The starting design is a nanobody modelled against an acyl carrier protein from Bacteroidales, and it lies across a largely helical face of this target. Residues are numbered sequentially along each chain, not by an antibody scheme. Every structure described here, and every gain, loss or lack of change in binding, is a computed estimate and not a measurement.

Target sequence: MELKEFIEHFAEQFEETPVESFMAETVFKDLDEWSSLMALVIIGMVDEEFGVVLKGEDIRNSQTIEDLYKQVKNGK

Starting nanobody: QVQLVETGGGLVQAGGSLRLSCVASGGISNFKIVGWFRQAPGKERDFVAGITIRSGATYYQDSVKGRFTISRDNAKNTVYLQMNSLKPEDTAVYYCKAFSRFSSDRKEDYSVWGRGTLVTVSS

A model of the two together, with the target as the first chain:
């Protein structure tokens, strides 16, 4: 699984945020649309698309999209 | 069509406990996530806790973490919110929401809200 594909799936969960806002270095918790609900949406997406079950702490401990990708890639 | 019905609200003293239930009359298997939200008078509806139906992964708003526990019983099409150590600031109408997101080819997103159940925490 490549980082580019992960970013695309991540961005698809958002309804208001332009796709151009999503890059490896994007601090996703600073996005206007970010919320605690979005954290759960991302956990659900990662489970469905990548077969990895993240915990809430994995979201809390990640700052950038690339940080989260590394958690998923490492099979947490 | 799916309908969500919340039960278990009521009046409780600060420090007390309540357990809310959200029953999905048409079943929850088509939804990915069920969450609890709350709305205090004059406030917007805020996320409280949620659970993924497939894997049971949970996420909590910081203000309730450690006090509230969300759980599911898929056989009963029910999601629960156990609320312990209640504070007056927890007073709100509590709603459950079930929703589906199909990230890779999503053209439509559908969700349904329950009607709400009132929780009043007195000092």
């Amino acid at each position: 699984m490549e980082l580019k594909e992960f970013i695309e799936h991540f961005a698809e969960q958002f309804e208001e945020t332009p796709v151009e806002s999503f890059m490896a270095e994007t601090v996703f918790k600073d996005l206007d649309e970010w919320s605690s609900l979005m954290a759960l949406v991302i956990i659900g997406m990662v489970d469905e698309e990548f077969g990895v079950v993240l915990k809430g702490e994995d979201i809390r401990n990640s700052q950038t999209i690339e940080d989260l990708y590394k958690q998923v890639k490492n099979g947490k | 069509q799916v309908q969500l019905v919340e039960t278990g609200g009521g009046l409780v003293q600060a420090g007390g406990s309540l357990r809310l239930s959200c029953v999905a009359s048409g079943g929850i298997s088509n939804f990915k996530i069920v969450g609890w939200f709350r709305q205090a008078p004059g406030k917007e509806r805020d996320f409280v806790a949620g659970i993924t139906i497939r894997s049971g992964a949970t996420y909590y708003q910081d203000s309730v973490k450690g006090r509230f526990t969300i759980s599911r019983d898929n056989a009963k099409n029910t999601v629960y919110l156990q609320m312990n150590s209640l504070k007056p600031e927890d007073t709100a109408v509590y709603y459950c929401k079930a929703f589906s997101r199909f990230s890779s080819d999503r053209k439509e997103d559908y969700s349904v809200w329950g009607r709400g159940t009132l929780v009043t925490v007195s000092s």

The binder's I33, F37, F47 and F99 cover a hydrophobic patch formed by target L37, L40 and V41, while Y59 of CDR2 spreads over target S36, A39, L40, I43, G56 and R60. Around this core, the binder's K32, R54, D62 and R101 form salt bridges with target E48, D47, R60 and E15, respectively. All replacements below are in the binder.

The first variant makes S103H and S104T in CDR3, where both serines graze target E12 and S103 also reaches Q13. Predicted affinity is essentially unchanged. Neither new residue keeps a steady contact, which suggests that the original ones matter little. The starting design is retained.

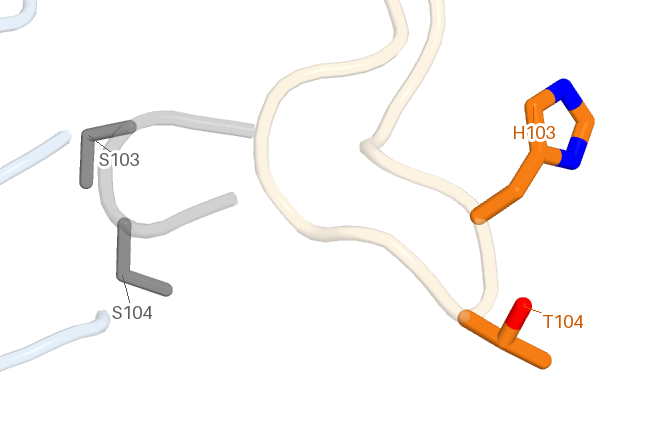
S103H and S104T, with the old binder laid onto the new pose, old side chains gray and new ones orange; target residues, blue in these close-ups, are too distant to appear. Dashes in these pictures mark polar contacts in a single prediction; the text goes by what most predictions agree on, which may be fewer bonds.

Y59S and F99I replace two aromatic residues, the broadly packed tyrosine and the phenylalanine on target L37. Predicted affinity falls sharply. S59 only brushes target L40, and I99 scarcely reaches L37 and V41. The pose shifts, and the binder's R101 takes over from K32 at target E48. Lost packing is the likely cause.

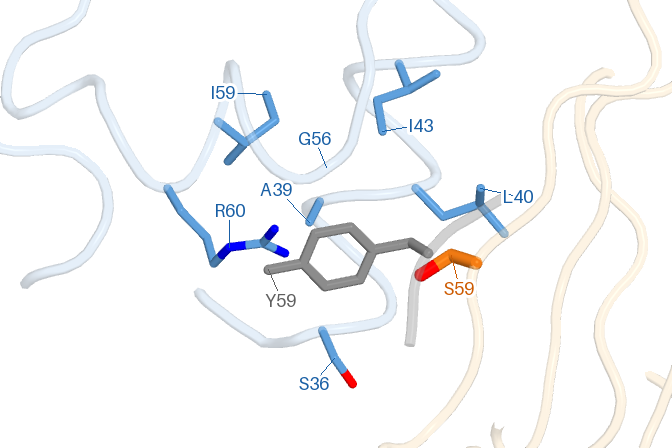
Y59S with target S36, A39, L40, I43, G56 and R60.

G50Y enlarges a glycine in slight contact with target L40, while Y59T removes the same tyrosine ring. The result is a much poorer predicted binder. The model cannot place it with confidence, so crowding at position 50 and lost packing at 59 are only possibilities.

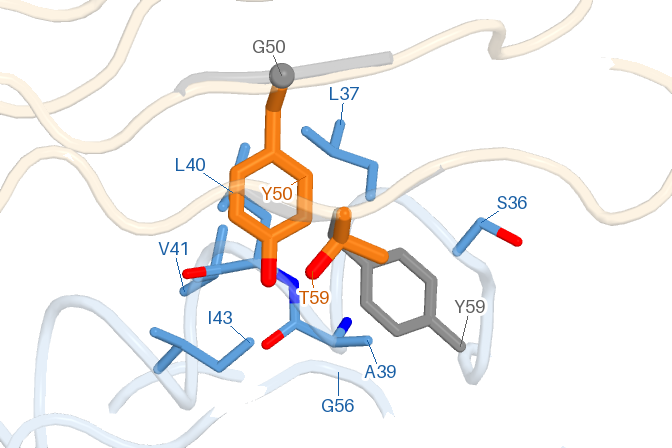
Y59T and G50Y laid onto the earlier pose, with target S36, L37, L40 and I43.

G50A adds just a methyl group beside target L40. It comes with S55V, at a serine that hydrogen-bonds to target D47 and rests on V53. The predicted effect is strongly negative. Again no reliable pose emerges, leaving no contacts to explain the loss.

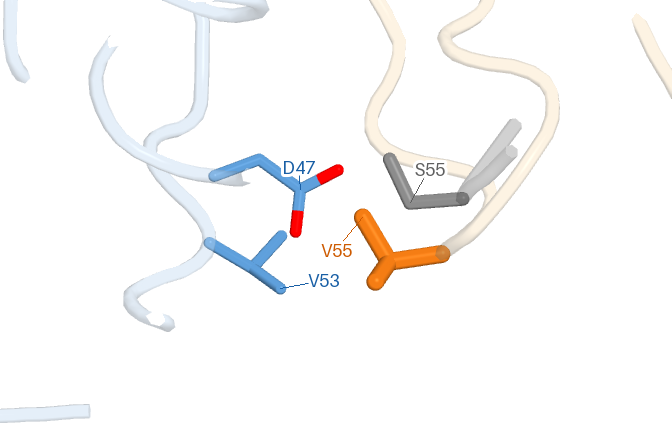
S55V with target D47 and V53.

The next variant combines I33P, G50A, S103R and S104T. The isoleucine packs against target L40 and V41, and the other three residues touch the target only lightly. Together these are predicted to be harmful. P33 keeps both contacts and adds target L37, but the pose moves. The binder's F31 gains target G44, D47 and E48, while S55 loses its hydrogen bond and Y59 part of its packing. The changes at 33 and 50 may displace CDR2.

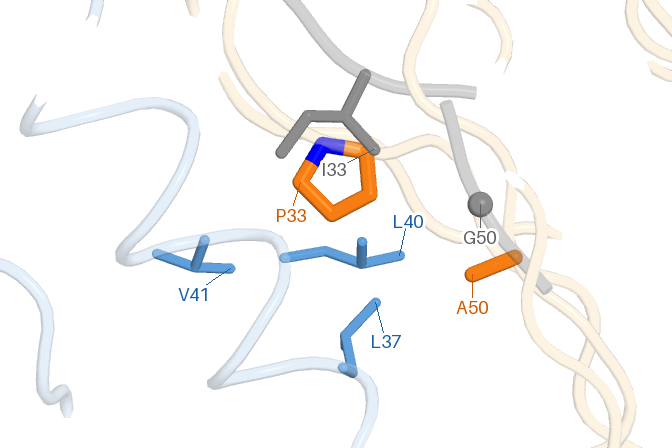
I33P and G50A with target L37, L40 and V41.

K32I, Y59T, F99Y and S103N alter the lysine paired with target E48, the two aromatic residues on the hydrophobic patch, and the serine near E12 and Q13. Predicted affinity drops steeply. I32 packs on target G44 and E48 without pairing charges, although R101 picks up E48. Y99 still meets target L37, but T59 holds only L40, and the salt bridge to target R60 disappears. The reduced coverage at 59 is a plausible contributor.

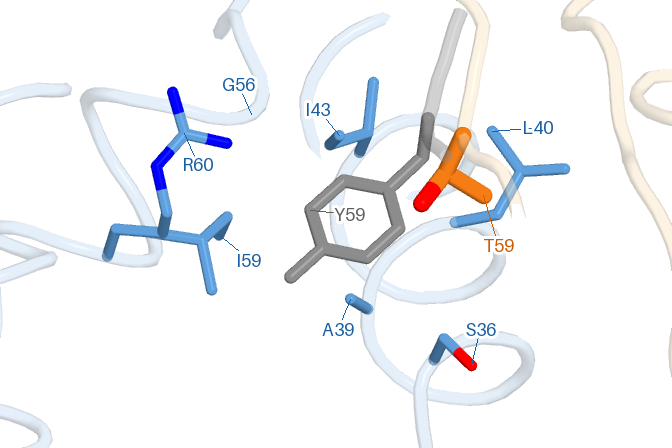
Y59T with target S36, A39, L40, I43, G56 and R60.

G50W and S104D change residues that lightly touch target L40 and E12, respectively. This is a far poorer predicted binder, with no trustworthy pose. Tryptophan probably lacks room where glycine sat, and aspartate may also be repelled by the target's glutamate.

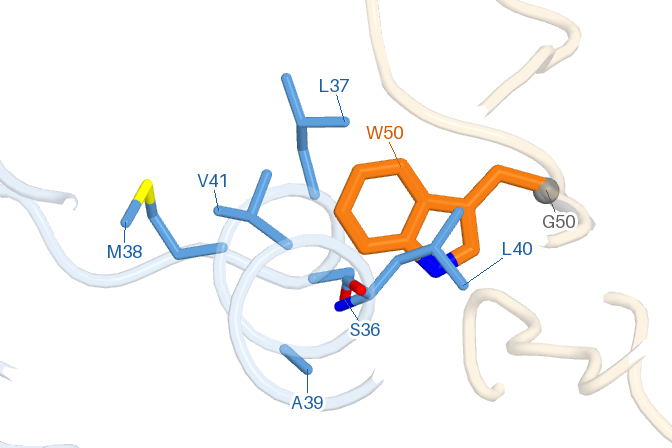
G50W laid onto the earlier pose, with target L37, L40 and V41.

T52R replaces a threonine that skims target L40, I43 and G44, and F99V removes the ring on L37. The pair is predicted to be very harmful. The placement is uncertain, but arginine may be too long and polar for this close, nonpolar surface, and valine too short to reach L37.

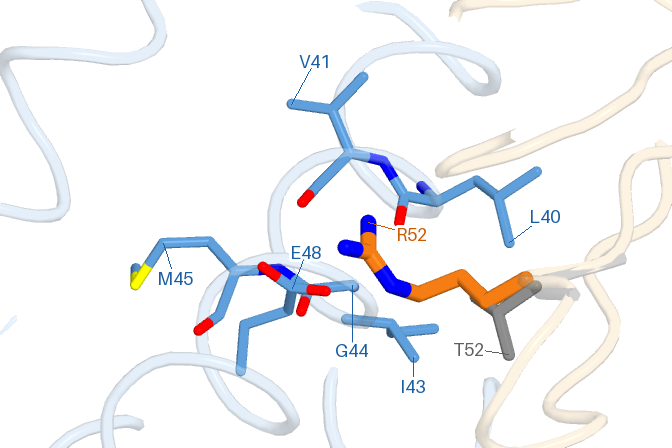
T52R laid onto the earlier pose, with target L40, I43, G44 and E48.

T52V changes the same threonine, alongside S104T at the serine near target E12. Predicted affinity rises, and both are carried forward. V52 packs against target G44, T104 has no steady contact, and S55 loses its hydrogen bond to target D47. Valine is the likelier source of the gain, since it trades a hydroxyl for a methyl against a surface left open by the target's glycine.

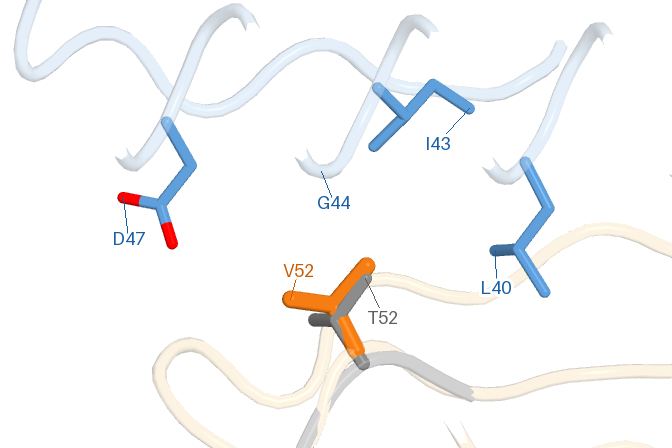
T52V with target L40, I43, G44 and D47.

On this background, A57V enlarges an alanine that barely reaches target L40, I43, V53 and L54, and S103P replaces a serine that now has no steady contact. The predicted effect is positive, making this the best design so far. V57 packs on target I43, P103 on Q13, and the neighbouring F102 gains M45 and E48, although the salt bridge to target R60 is lost. Valine may fill a gap while proline holds CDR3 in a useful shape.

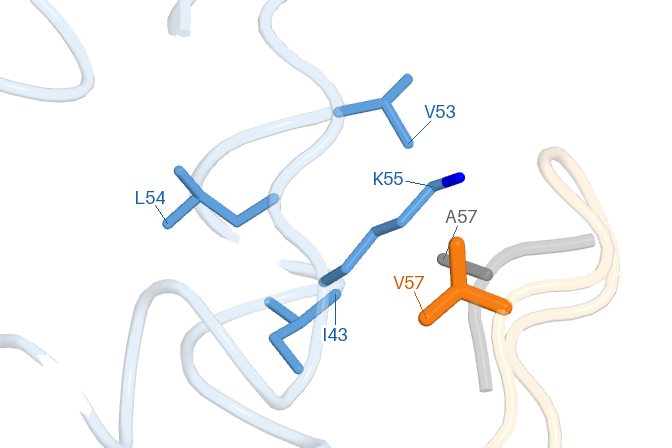
A57V with target I43, V53, L54 and K55.

K32R, I33Y, R54Y and Y59H change both the salt bridges to target E48 and D47 and two residues packed on L40. Predicted affinity falls. R32 pairs with target E48 and E49, and Y33 hydrogen-bonds to the backbone of V41 and M45. However, Y54 hardly touches target D47, H59 no longer reaches G56, and the binder's V52 and F102 lose some packing. The added polar contacts apparently do not repay these losses.

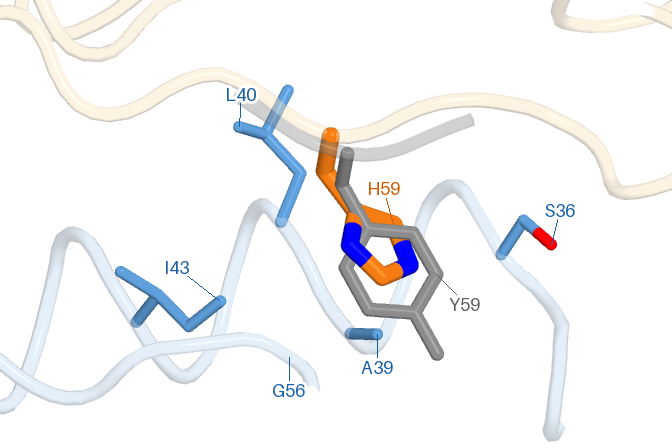
Y59H with target S36, A39, L40, I43 and G56.

I51L, Y59N and F102Y come next. I51 grazes target L40, Y59 covers S36, A39, L40 and G56, and F102 lies over V41, G44, M45 and E48. This variant is a better predicted binder, and all three replacements are kept. L51 stays marginal and Y102 retains most of the ring's contacts. N59 packs on target L40 and hydrogen-bonds to the backbone of S36, while the backbone of the binder's Y60 also bonds to S36. These bonds may compensate for the missing ring, as the serine and threonine tried earlier did not.

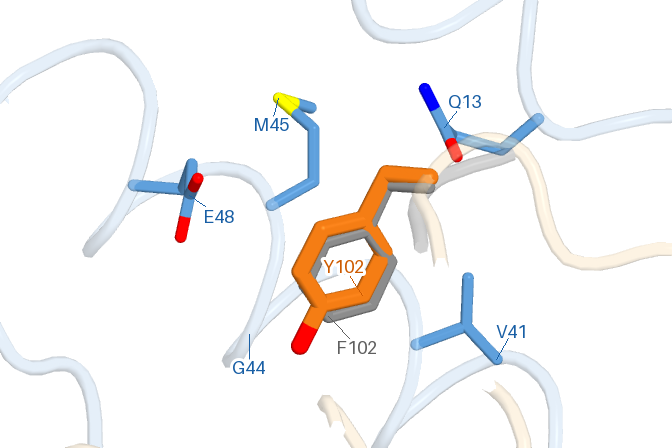
F102Y with target Q13, V41, G44, M45 and E48.

N59Y restores the tyrosine in place of the asparagine bonded to target S36, and R106D reverses a charge that brushes target Q13, F14 and E15. The combination is predicted to be harmless but no help, and is not kept. Y59 recovers its broad packing, Y60 loses its bond to target S36, and D106 has no steady contact. Packing and hydrogen bonding seem to be comparable alternatives at 59, though R106D clouds the comparison.

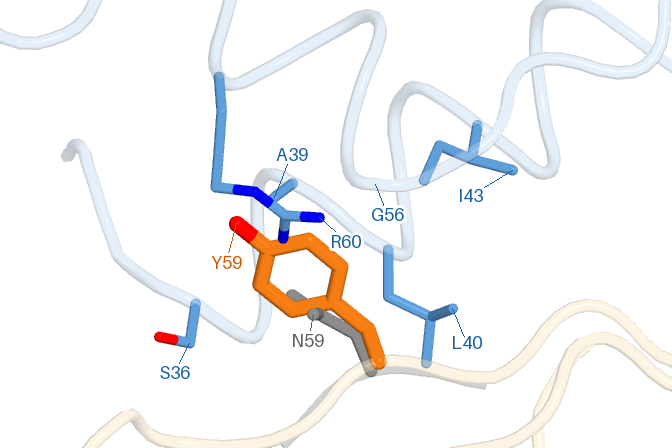
N59Y with target S36, A39, L40, I43, G56 and R60.

L51Y changes a residue at the fringe of target L40, and R54H replaces the arginine that packs and pairs with D47. The predicted effect is heavily negative. H54 hydrogen-bonds to target D47 without a salt bridge, Y51 gains no contact, and T104 loses its packing on target V41. The lost charge pair may matter, as may the bulk of tyrosine within CDR2.

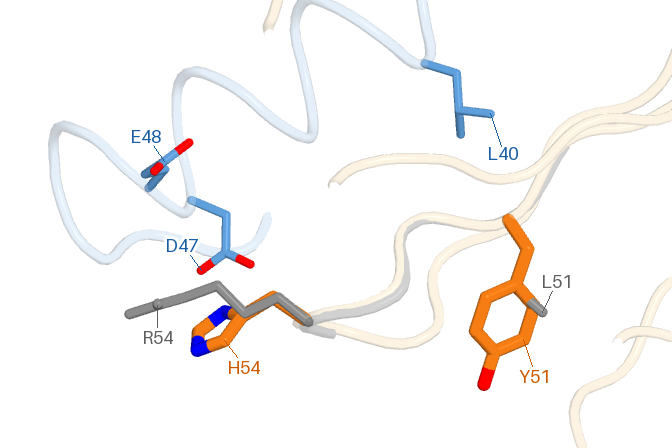
R54H and L51Y with target L40, D47 and E48.

R54K keeps the positive charge facing target D47, while T58F enlarges a threonine that just touches L40. The variant is a poorer predicted binder. K54 preserves both packing and salt bridge, and F58 remains marginal, so the contacts do not explain the decline.

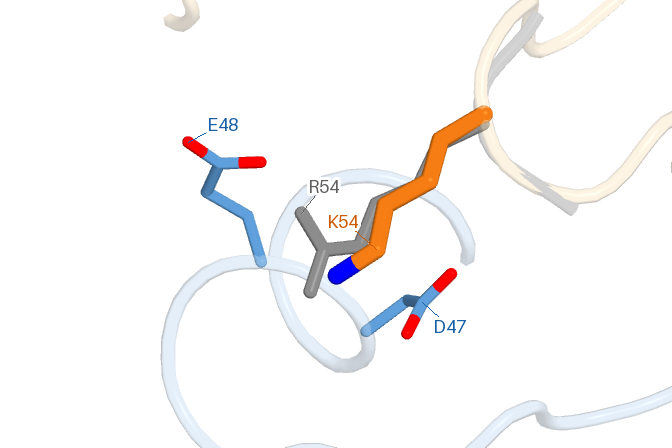
R54K with target D47 and E48.

I33Q puts a polar side chain where isoleucine packs on target L40 and V41, and G50L enlarges the glycine beside L40. Predicted affinity falls a long way, and no dependable pose is found. Glutamine is a poor chemical match for this patch, and the result again suggests that position 50 has little room.

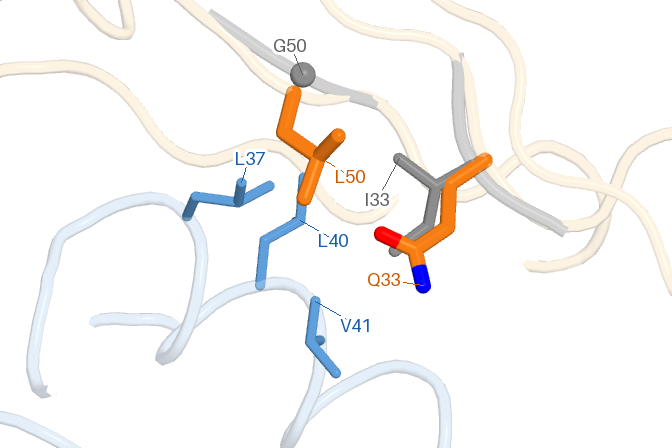
I33Q and G50L laid onto the earlier pose, with target L37, L40 and V41.

In L51V, S55I, D109E and Y110N, the leucine grazes target L40, the serine rests on V53, and the two CDR3 residues lack steady contacts. The set is predicted to be helpful and becomes the best design so far. I55 packs on both target D47 and V53, while the other three gain no contacts. The larger hydrophobic side chain is a plausible reason, especially as S55 had already lost its hydrogen bond, but no variant isolates it.

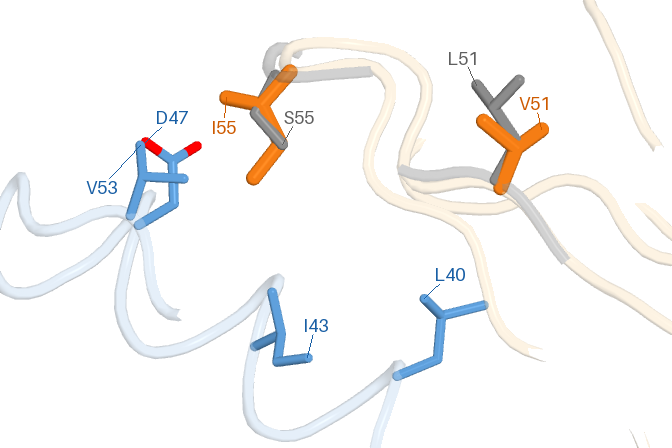
S55I and L51V with target L40, I43, D47 and V53.

R54N, I55N and T104F replace the arginine paired with target D47, the isoleucine on D47 and V53, and the threonine on V41. The predicted effect is negative. Both asparagines hydrogen-bond to target D47, N55 still touches V53 and F104 keeps V41, but the binder's F99 loses L37. Two neutral hydrogen bonds apparently do not make up for the salt bridge and the lost packing.

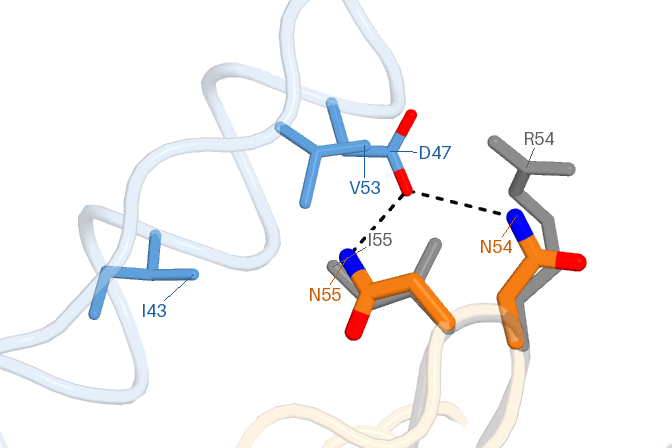
I55N and R54N with target I43, D47 and V53.

The best design overall is therefore the one completed by L51V, S55I, D109E and Y110N. It carries I51V, T52V, S55I, A57V, Y59N, F102Y, S103P, S104T, D109E and Y110N relative to the start. It is a far better predicted binder, and its interface is modelled with confidence.

Final nanobody: QVQLVETGGGLVQAGGSLRLSCVASGGISNFKIVGWFRQAPGKERDFVAGVVIRIGVTNYQDSVKGRFTISRDNAKNTVYLQMNSLKPEDTAVYYCKAFSRYPTDRKEENSVWGRGTLVTVSS

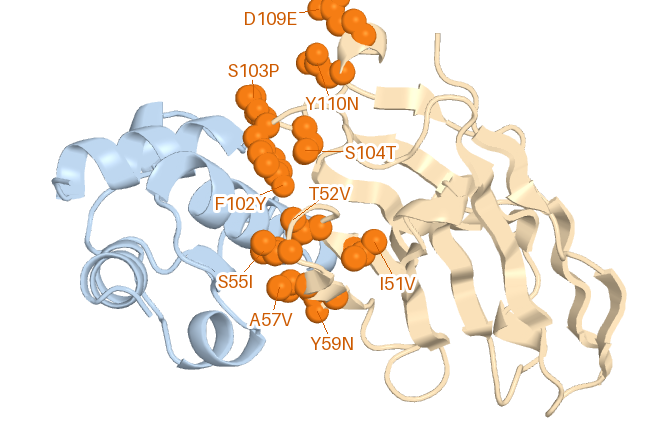
The final complex, with the target pale blue, the binder pale orange and the side chains that differ from the start as orange spheres.

For this target, the predictions favor hydrophobic cover of L37, L40 and V41, supplied by the binder's I33, F37, F47 and F99. They favor aliphatic side chains at binder positions 52, 55 and 57, extending that cover to target G44, V53 and I43. An aromatic ring at 102 lies over target G44 and M45, with P103 against Q13. Position 59 suits either a tyrosine that packs broadly or an asparagine that bonds to the backbone of target S36. At the acidic edge, K32 and R54 pair with target E48 and D47, whereas the original salt bridges to R60 and E15 appear dispensable.

Because replacements were always tried in combination, the cautions rest on recurring patterns. The predictions argue for keeping glycine at binder position 50 and arginine at 54, and for avoiding serine or threonine at 59, a smaller aliphatic residue at 99, and long polar side chains at 33 or 52.